Designing a nanobody against an Acidithiobacillus DUF5397 protein

The starting design was a nanobody set against a DUF5397 family protein from Acidithiobacillus.

Target: MPPLLENVLYNHEIRRVPMQPHIAGFPHPELIGTFRQFGPFGIPYQILKEGHDTVKGWTVEIEVPQTGERLEYPLKDALDDPEAR

Starting nanobody: QVQLQQSGGGLVQAGGSLRLSCAASGRTSSVGSMGWFRQAPGKEREFVGGIIWLTGSTTYADSVRGRFTISRDDAKATVYLQMNSLKPEDTAVYYCATQRFTREDGILVRTDIWGQGTQVTVSS

Folding the sequences together gives this model.
């Protein structure tokens, strides 16, 4: 039930947009590209891009360089993890 | 499915040495790192040091750097904490830990796995 979907239709510069707070973009774009590690003794990973806004919160897509795995990981956990050096 | 068994604690005089062991069993094929923590009575558990399994890279808390050394034995899936020049303030229960990774609805979940703890007491 997007309350605004209605009209703006036609031109992206003049919209009336609405405002759905849940449509707001990823809340921490500054994390994209950075390296963190899983907790104080975990292996490092890189945050590649935003993931999805789920009912449990946002996620990020990460890559673990040591394994090459790409994984979806909770943003809240990434924020709690220390930066990798 | 990963279990950690600790050994090697005890009582030692200040200036002495001890070596703690932490042996992993079960599904250890994906263990990426292992860490050591300690907790003195009435204090929060604190990080002591850790090792990244694949590379052997180690890190240490400032309070133990230069005195404690972490090493591993790949064949036994075991890490060691060599503690030298021990001080009374090193008295604590020492815990090893590792991380287990699973997925829930495609999202990575990290669970920390802890050993049972071993007492280290350093007398003056």
């Amino acid at each position: 039930m997007p309350p605004l979907l209605e009209n703006v239709l036609y031109n992206h510069e003049i919209r009336r947009v609405p405002m759905q707070p849940h449509i707001a973009g990823f809340p921490h774009p500054e994390l994209i590209g950075t390296f963190r590690q899983f907790g104080p003794f975990g292996i490092p990973y890189q945050i590649l891009k935003e993931g999805h806004d789920t009912v449990k919160g946002w996620t990020v897509e990460i890559e673990v360089p040591q394994t090459g795995e790409r994984l979806e990981y909770p943003l809240k956990d990434a924020l709690d993890d220390p930066e990798a050096r | 499915q990963v279990q950690l068994q600790q050994s090697g604690g005890g009582l030692v005089q200040a200036g002495g040495s001890l070596r703690l062991s932490c042996a992993a069993s079960g599904r250890t094929s994906s263990v990426g790192s292992m860490g050591w923590f300690r907790q003195a009575p009435g204090k929060e558990r604190e990080f002591v040091g850790g090792i990244i399994w694949l590379t052997g890279s180690t890190t240490y808390a400032d309070s133990v750097r230069g005195r404690f050394t972490i090493s591993r034995d790949d064949a036994k899936a075991t890490v060691y904490l060599q503690m030298n020049s021990l001080k009374p303030e090193d008295t604590a229960v020492y815990y090893c830990a590792t991380q287990r990774f699973t997925r829930e609805d495609g999202i990575l979940v990290r669970t920390d796995i802890w050993g049972q703890g071993t007492q280290v007491t350093v007398s003056s």

Numbering runs sequentially along each chain. The binder's S33, F37, F47, A97 and Q99 surrounded F41, on a target loop. Its CDR3 loop covered the target's F38, paired backbones with the strand at E72 and formed a salt bridge to D81. All structures and binding outcomes here were computed, not measured.

The first design changed R to L at position 103, a CDR3 residue that grazed the target's L71. The variant was predicted to be a weaker binder than the start. Leucine found no steady contact, and so little was lost that the cause was unclear.

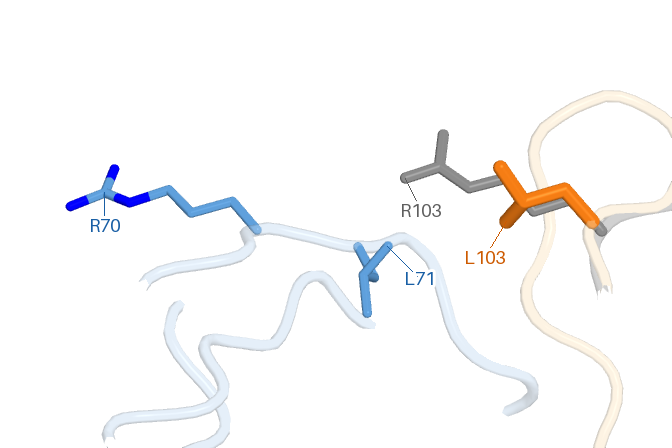
R to L at position 103 near R70 and L71, with the old side chain gray, the new one orange and target residues blue. Dashes in these pictures mark polar contacts in a single prediction; a bond that most other predictions lack is treated as absent in the text.

Next came M to R at position 34, T to S at 55 and L to R at 108. The first two residues brushed the target's F41 and Q66, while the third nestled against F38, L71 and Y73. The combination seemed to hurt modelled binding badly, and no reliable pose emerged. A charge in that greasy patch was one plausible cause.

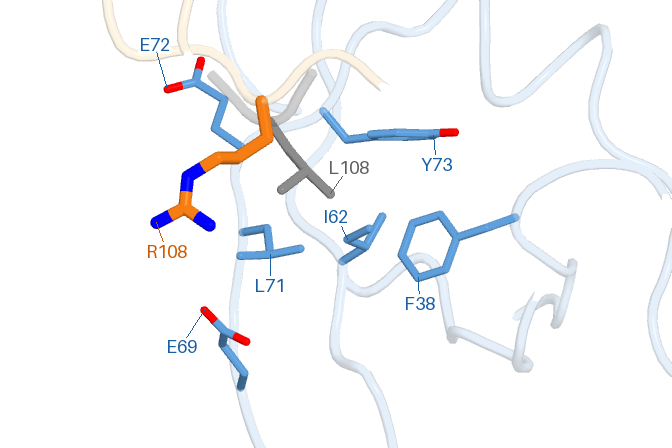
L to R at position 108, with target F38, L71 and Y73.

Another design paired L to R at position 108 with T to I at 98 and I to Y at 107. The binder's T98 skimmed the target's F41, and I107 rested on T59, E72, Y73 and P74. These mutations sharply loosened predicted binding, again leaving the pose uncertain. Arginine was a shared suspect, though never tested alone.

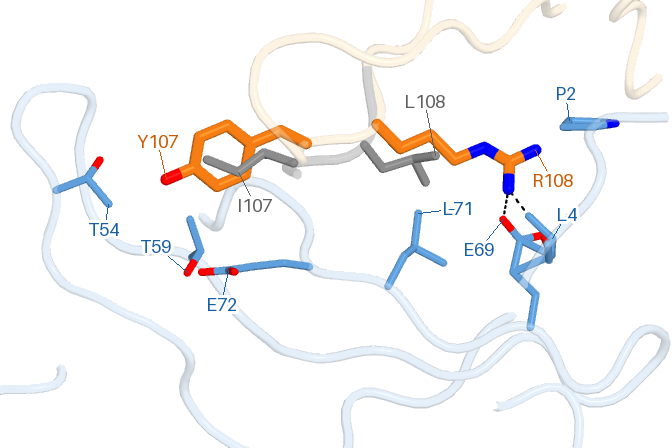
L to R at position 108 and I to Y at 107, with target T59, L71 and E72.

L to N at position 108 put a small polar side chain against the target's F38, L71 and Y73. The modelled interface bound worse. Asparagine kept L71 and hydrogen-bonded to the E72 backbone but lost both aromatic rings, suggesting that nonpolar contact mattered here.

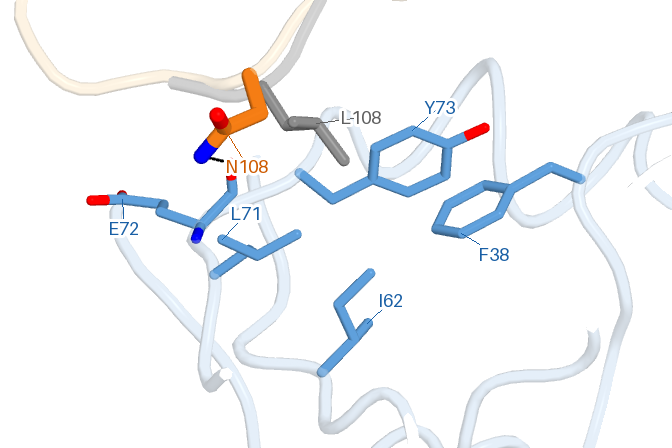
L to N at position 108, with target F38, L71, E72 and Y73.

S to Y at position 33 came with L to F at 54 and R to Y at 110. Serine had hydrogen-bonded to the target's F41 backbone, leucine had grazed Q66, and arginine had touched F38 and paired with D81. This binder was predicted to fall far short of the start. The pose moved, and new contacts with the target's I43 and G39 apparently could not replace the lost hydrogen bond and salt bridge.

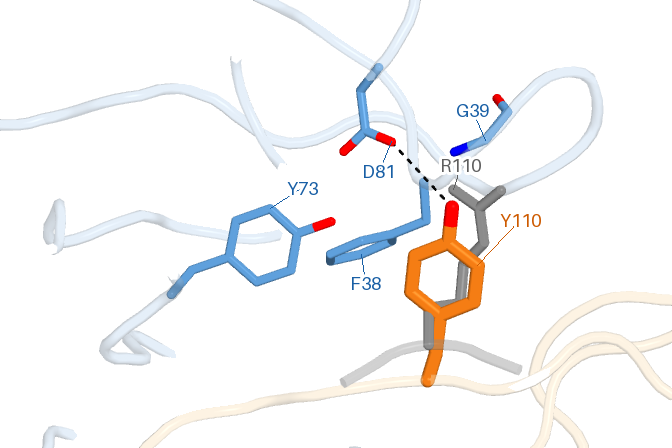
R to Y at position 110, overlaid on the new pose, with target F38, G39 and D81.

G to R at position 35, G to F at 50 and R to F at 103 replaced residues that lightly touched the target, the glycines at F41 and the arginine at L71. The result was a much weaker predicted binder. The new R35 reached the target's F41 and F103 met L71, but the pose shifted and the binder's S33 stopped packing on F41, possibly through crowding.

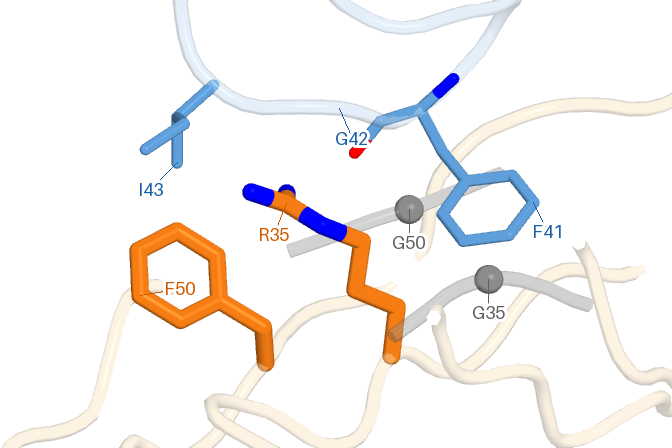
G to R at position 35 and G to F at 50, with target F41, G42 and I43.

The next design combined S to I at position 33, the hydrogen-bonding partner of the target's F41, with L to N at 54 and G to H at 106, which brushed Q66 and E72. Together they appeared to hurt computed binding. Isoleucine touched F41 without the hydrogen bond, and the binder's L108 left the target's L71 as the pose shifted. No single cause stood out.

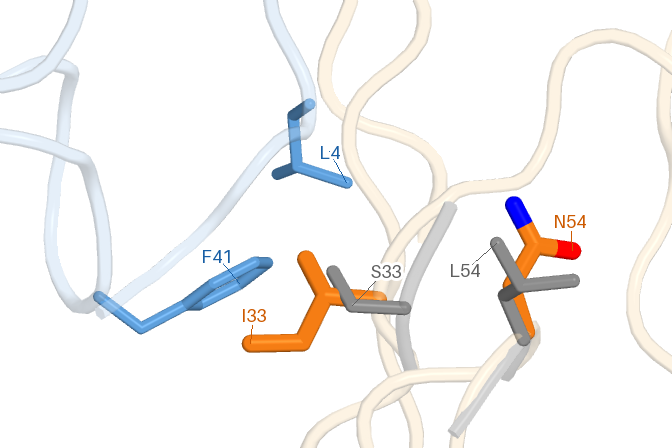
S to I at position 33 and L to N at 54, overlaid on the new pose, with target L4 and F41.

G to A at position 35, beside the target's F41, accompanied F to Y at 101 and L to Y at 108, both on F38. The mutations greatly loosened modelled binding. Both tyrosines packed on the target's F38 and Y73, but the binder moved, its F37 losing F41 and its Q99 losing a hydrogen bond to the F38 backbone. The added bulk may have unseated it.

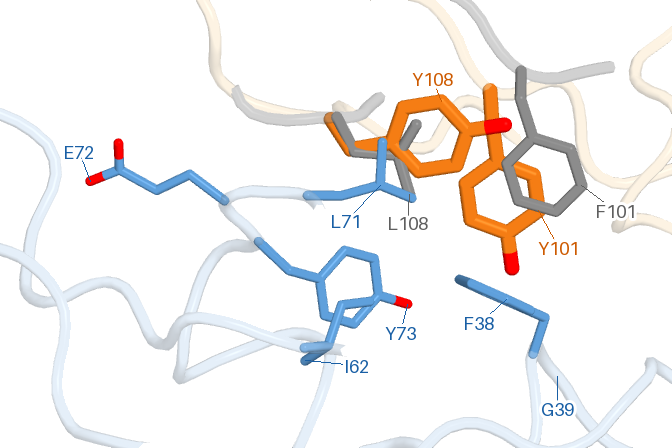
L to Y at position 108 and F to Y at 101, with target F38, L71 and Y73.

G to S at position 32 and G to I at 106 altered glancing contacts with the target's I43 and E72, while F to G at 101 removed a ring lying on F38. The predicted interface bound far worse, with no trustworthy pose. Losing the ring was a plausible cause, though not an isolated one.

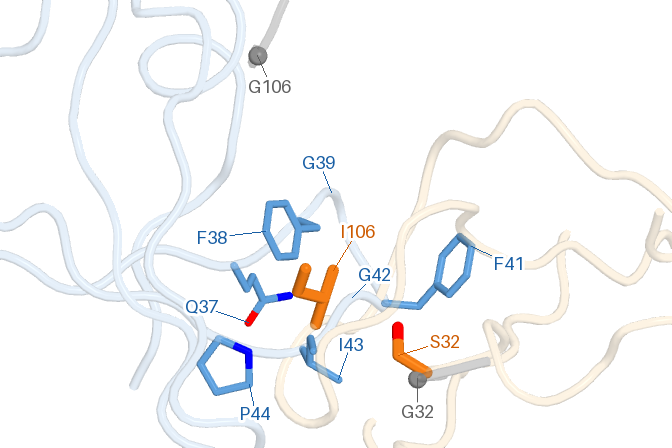
G to I at position 106 and G to S at 32, overlaid on the earlier pose, with target F38, F41 and I43.

T to V at position 98 swapped a hydroxyl for a methyl in a CDR3 residue that skimmed the target's F41. In the prediction, it underperformed the start. Valine made the same faint contact, while the binder's F47 lost the target's P40, for no evident reason.

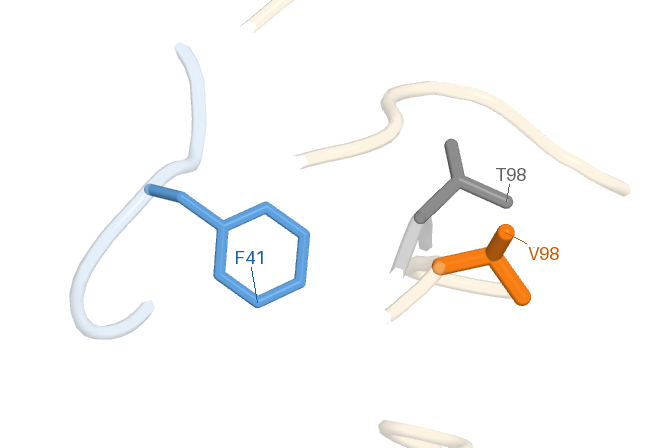
T to V at position 98, with target F41.

D to Y at position 112 changed a CDR3 residue with no lasting target contact. This variant was the stronger predicted binder and became the best design so far. Tyrosine packed against the target's F41, probably adding aromatic contact where there was room for it.

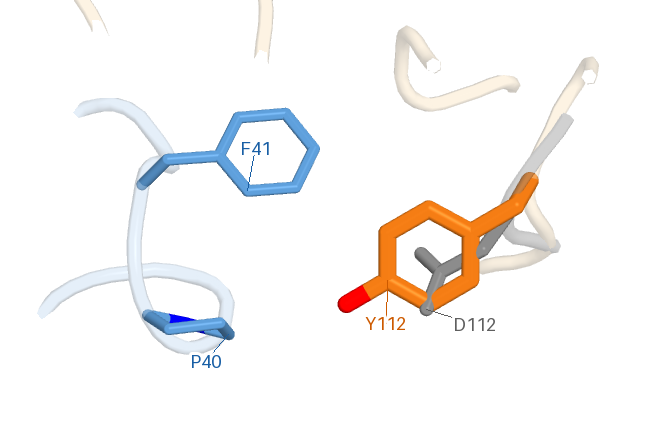
D to Y at position 112, with target P40 and F41.

With Y112 carried forward, G to Y at position 50 enlarged a CDR2 residue that just reached the target's F41. It seemed to hurt predicted binding severely. This tyrosine also met F41, but the binder's F47 lost both P40 and F41, as though the new ring had displaced an existing contact.

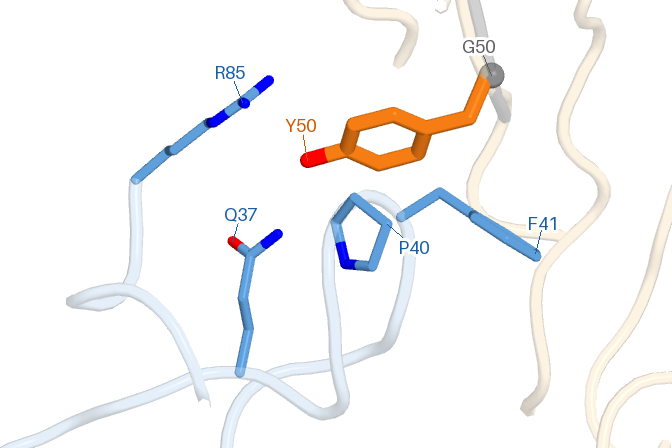
G to Y at position 50, overlaid on the new pose, with target P40 and F41.

G to N at position 50, by the target's F41, was combined with L to I at 54, now resting on Q66, and L to I at 108, on F38, L71 and Y73. Modelled binding loosened greatly. Asparagine hydrogen-bonded to the F41 backbone, but the pose shifted, I54 only grazed Q66 and I108 missed F38. Side-chain shape may have mattered as much as greasiness.

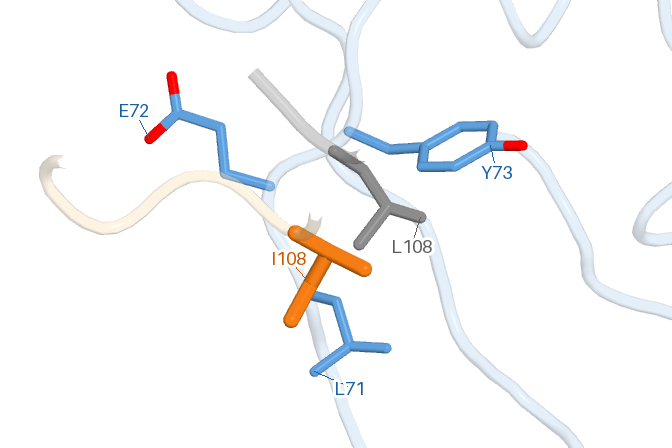
L to I at position 108, overlaid on the new pose, with target L71, E72 and Y73.

I to F at position 107 enlarged the residue lying across the target's T59, E72, Y73 and P74. The computed interface bound much worse. Phenylalanine reached T54 but gave up Y73 and P74, suggesting that the site suited a compact, branched side chain.

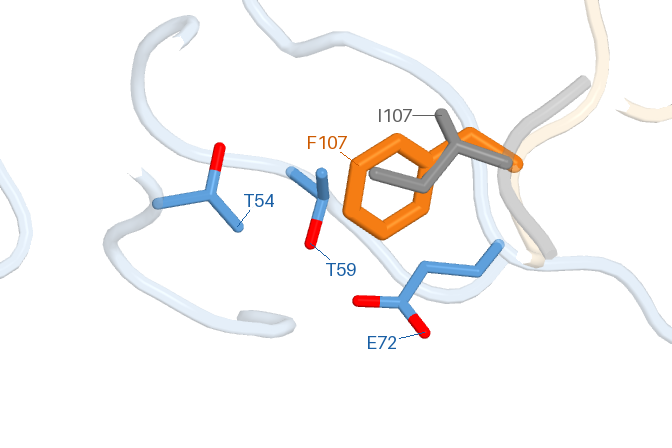
I to F at position 107, overlaid on the new pose, with target T54, T59 and E72.

Then came G to S at position 32, R to L at 103 and R to K at 110. Glycine had brushed the target's I43 and Q66, the first arginine had grazed R70 and L71, and the second had engaged F38 and D81. This binder was predicted to outperform the best design so far, and all three mutations were kept. Serine packed on the target's I43 and leucine on L5, while lysine retained F38 and D81 and added a hydrogen bond to Y73. None could take sole credit, and since L103 alone had scored worse earlier, its effect may have depended on context.

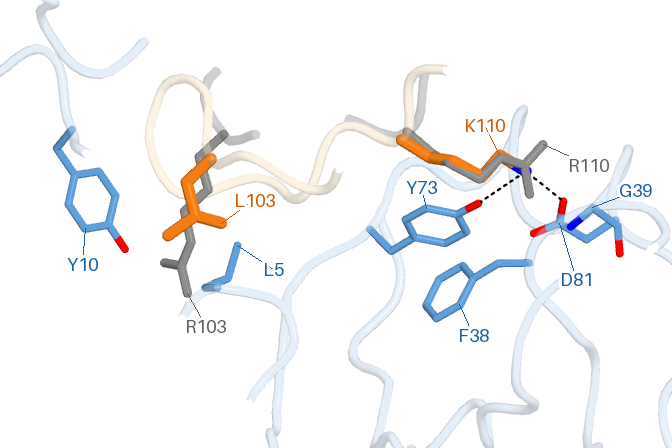
R to K at position 110 and R to L at 103, overlaid on the new pose, with target L5, F38, Y73 and D81.

G to M at position 35 lengthened a CDR1 residue that grazed the target's F41. The variant was a far weaker binder in the model. Methionine touched F41, but the binder's F37 lost that ring and S33 lost its hydrogen bond. Glycine had probably been leaving necessary space.

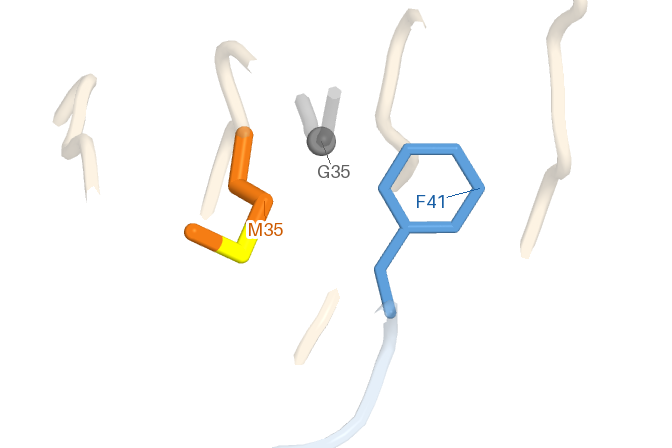
G to M at position 35, with target F41.

D to E at position 105 extended an acidic CDR3 residue that brushed the target's R16 and V17. It seemed not to matter for predicted binding and was not kept. Glutamate made no steady contact, consistent with a peripheral position.

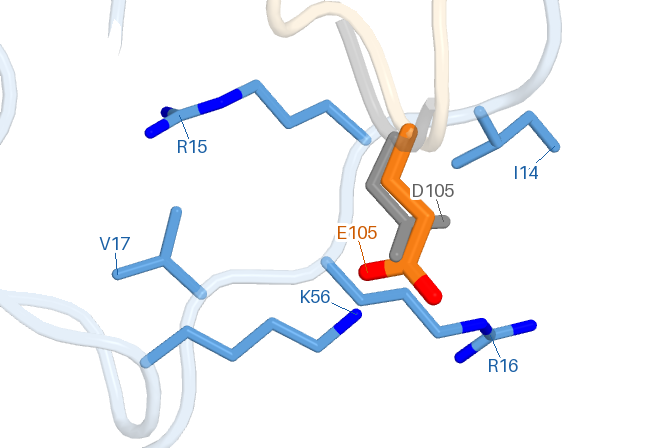
D to E at position 105, with target R16 and V17.

S to A at position 33, Q to N at 99 and K to R at 110 changed residues that hydrogen-bonded to the target's F41, F38 and Y73, respectively. Predicted binding was roughly preserved, and the best design so far stood. Those bonds and the D81 salt bridge vanished while nonpolar contact with F41 and F38 persisted, hinting that packing carried more of the load.

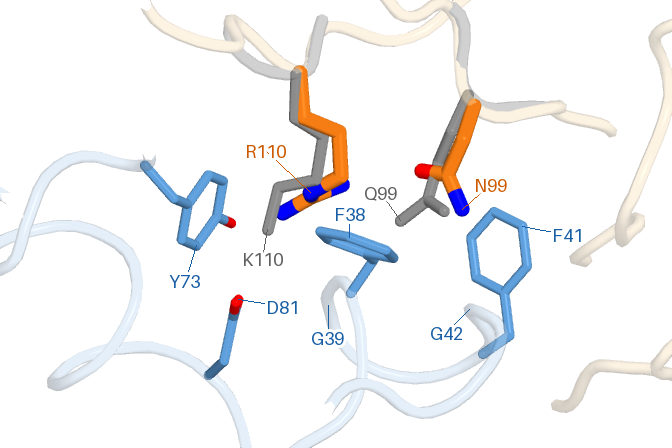
K to R at position 110 and Q to N at 99, with target F38, F41, Y73 and D81.

L to G at position 108 removed the side chain resting on the target's F38, L71 and Y73. The modelled interface bound worse. Only the backbone hydrogen bond to E72 survived, so strand pairing apparently could not substitute for leucine's packing.

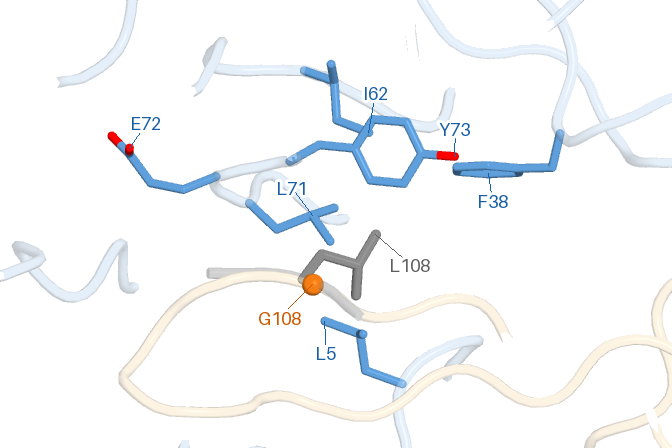
L to G at position 108, with target F38, L71, E72 and Y73.

The best design overall carried S32, L103, K110 and Y112. It was predicted to bind far better than the start, with a confidently modelled interface.

Final nanobody: QVQLQQSGGGLVQAGGSLRLSCAASGRTSSVSSMGWFRQAPGKEREFVGGIIWLTGSTTYADSVRGRFTISRDDAKATVYLQMNSLKPEDTAVYYCATQRFTLEDGILVKTYIWGQGTQVTVSS

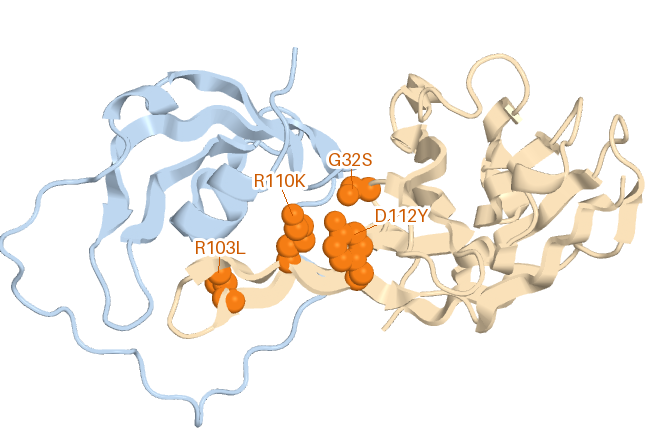
The final complex, with the target pale blue, the binder pale orange and side chains that differ from the start as orange spheres.

The predictions favored a binder that enclosed the target's F41 with aromatic residues at positions 37, 47 and 112, while glycines at 35 and 50 left it room. They favored phenylalanine at 101 and leucine at 108 over the target's F38, with isoleucine at 107 against Y73 and P74. Lysine at 110 suited the target's Y73 and D81, although those polar contacts, like the ones from binder positions 33 and 99, appeared dispensable in one design. The changes to avoid, by these predictions, were side chains at 35 or 50, a ring at 107, valine at 98, and anything polar or too small at 108.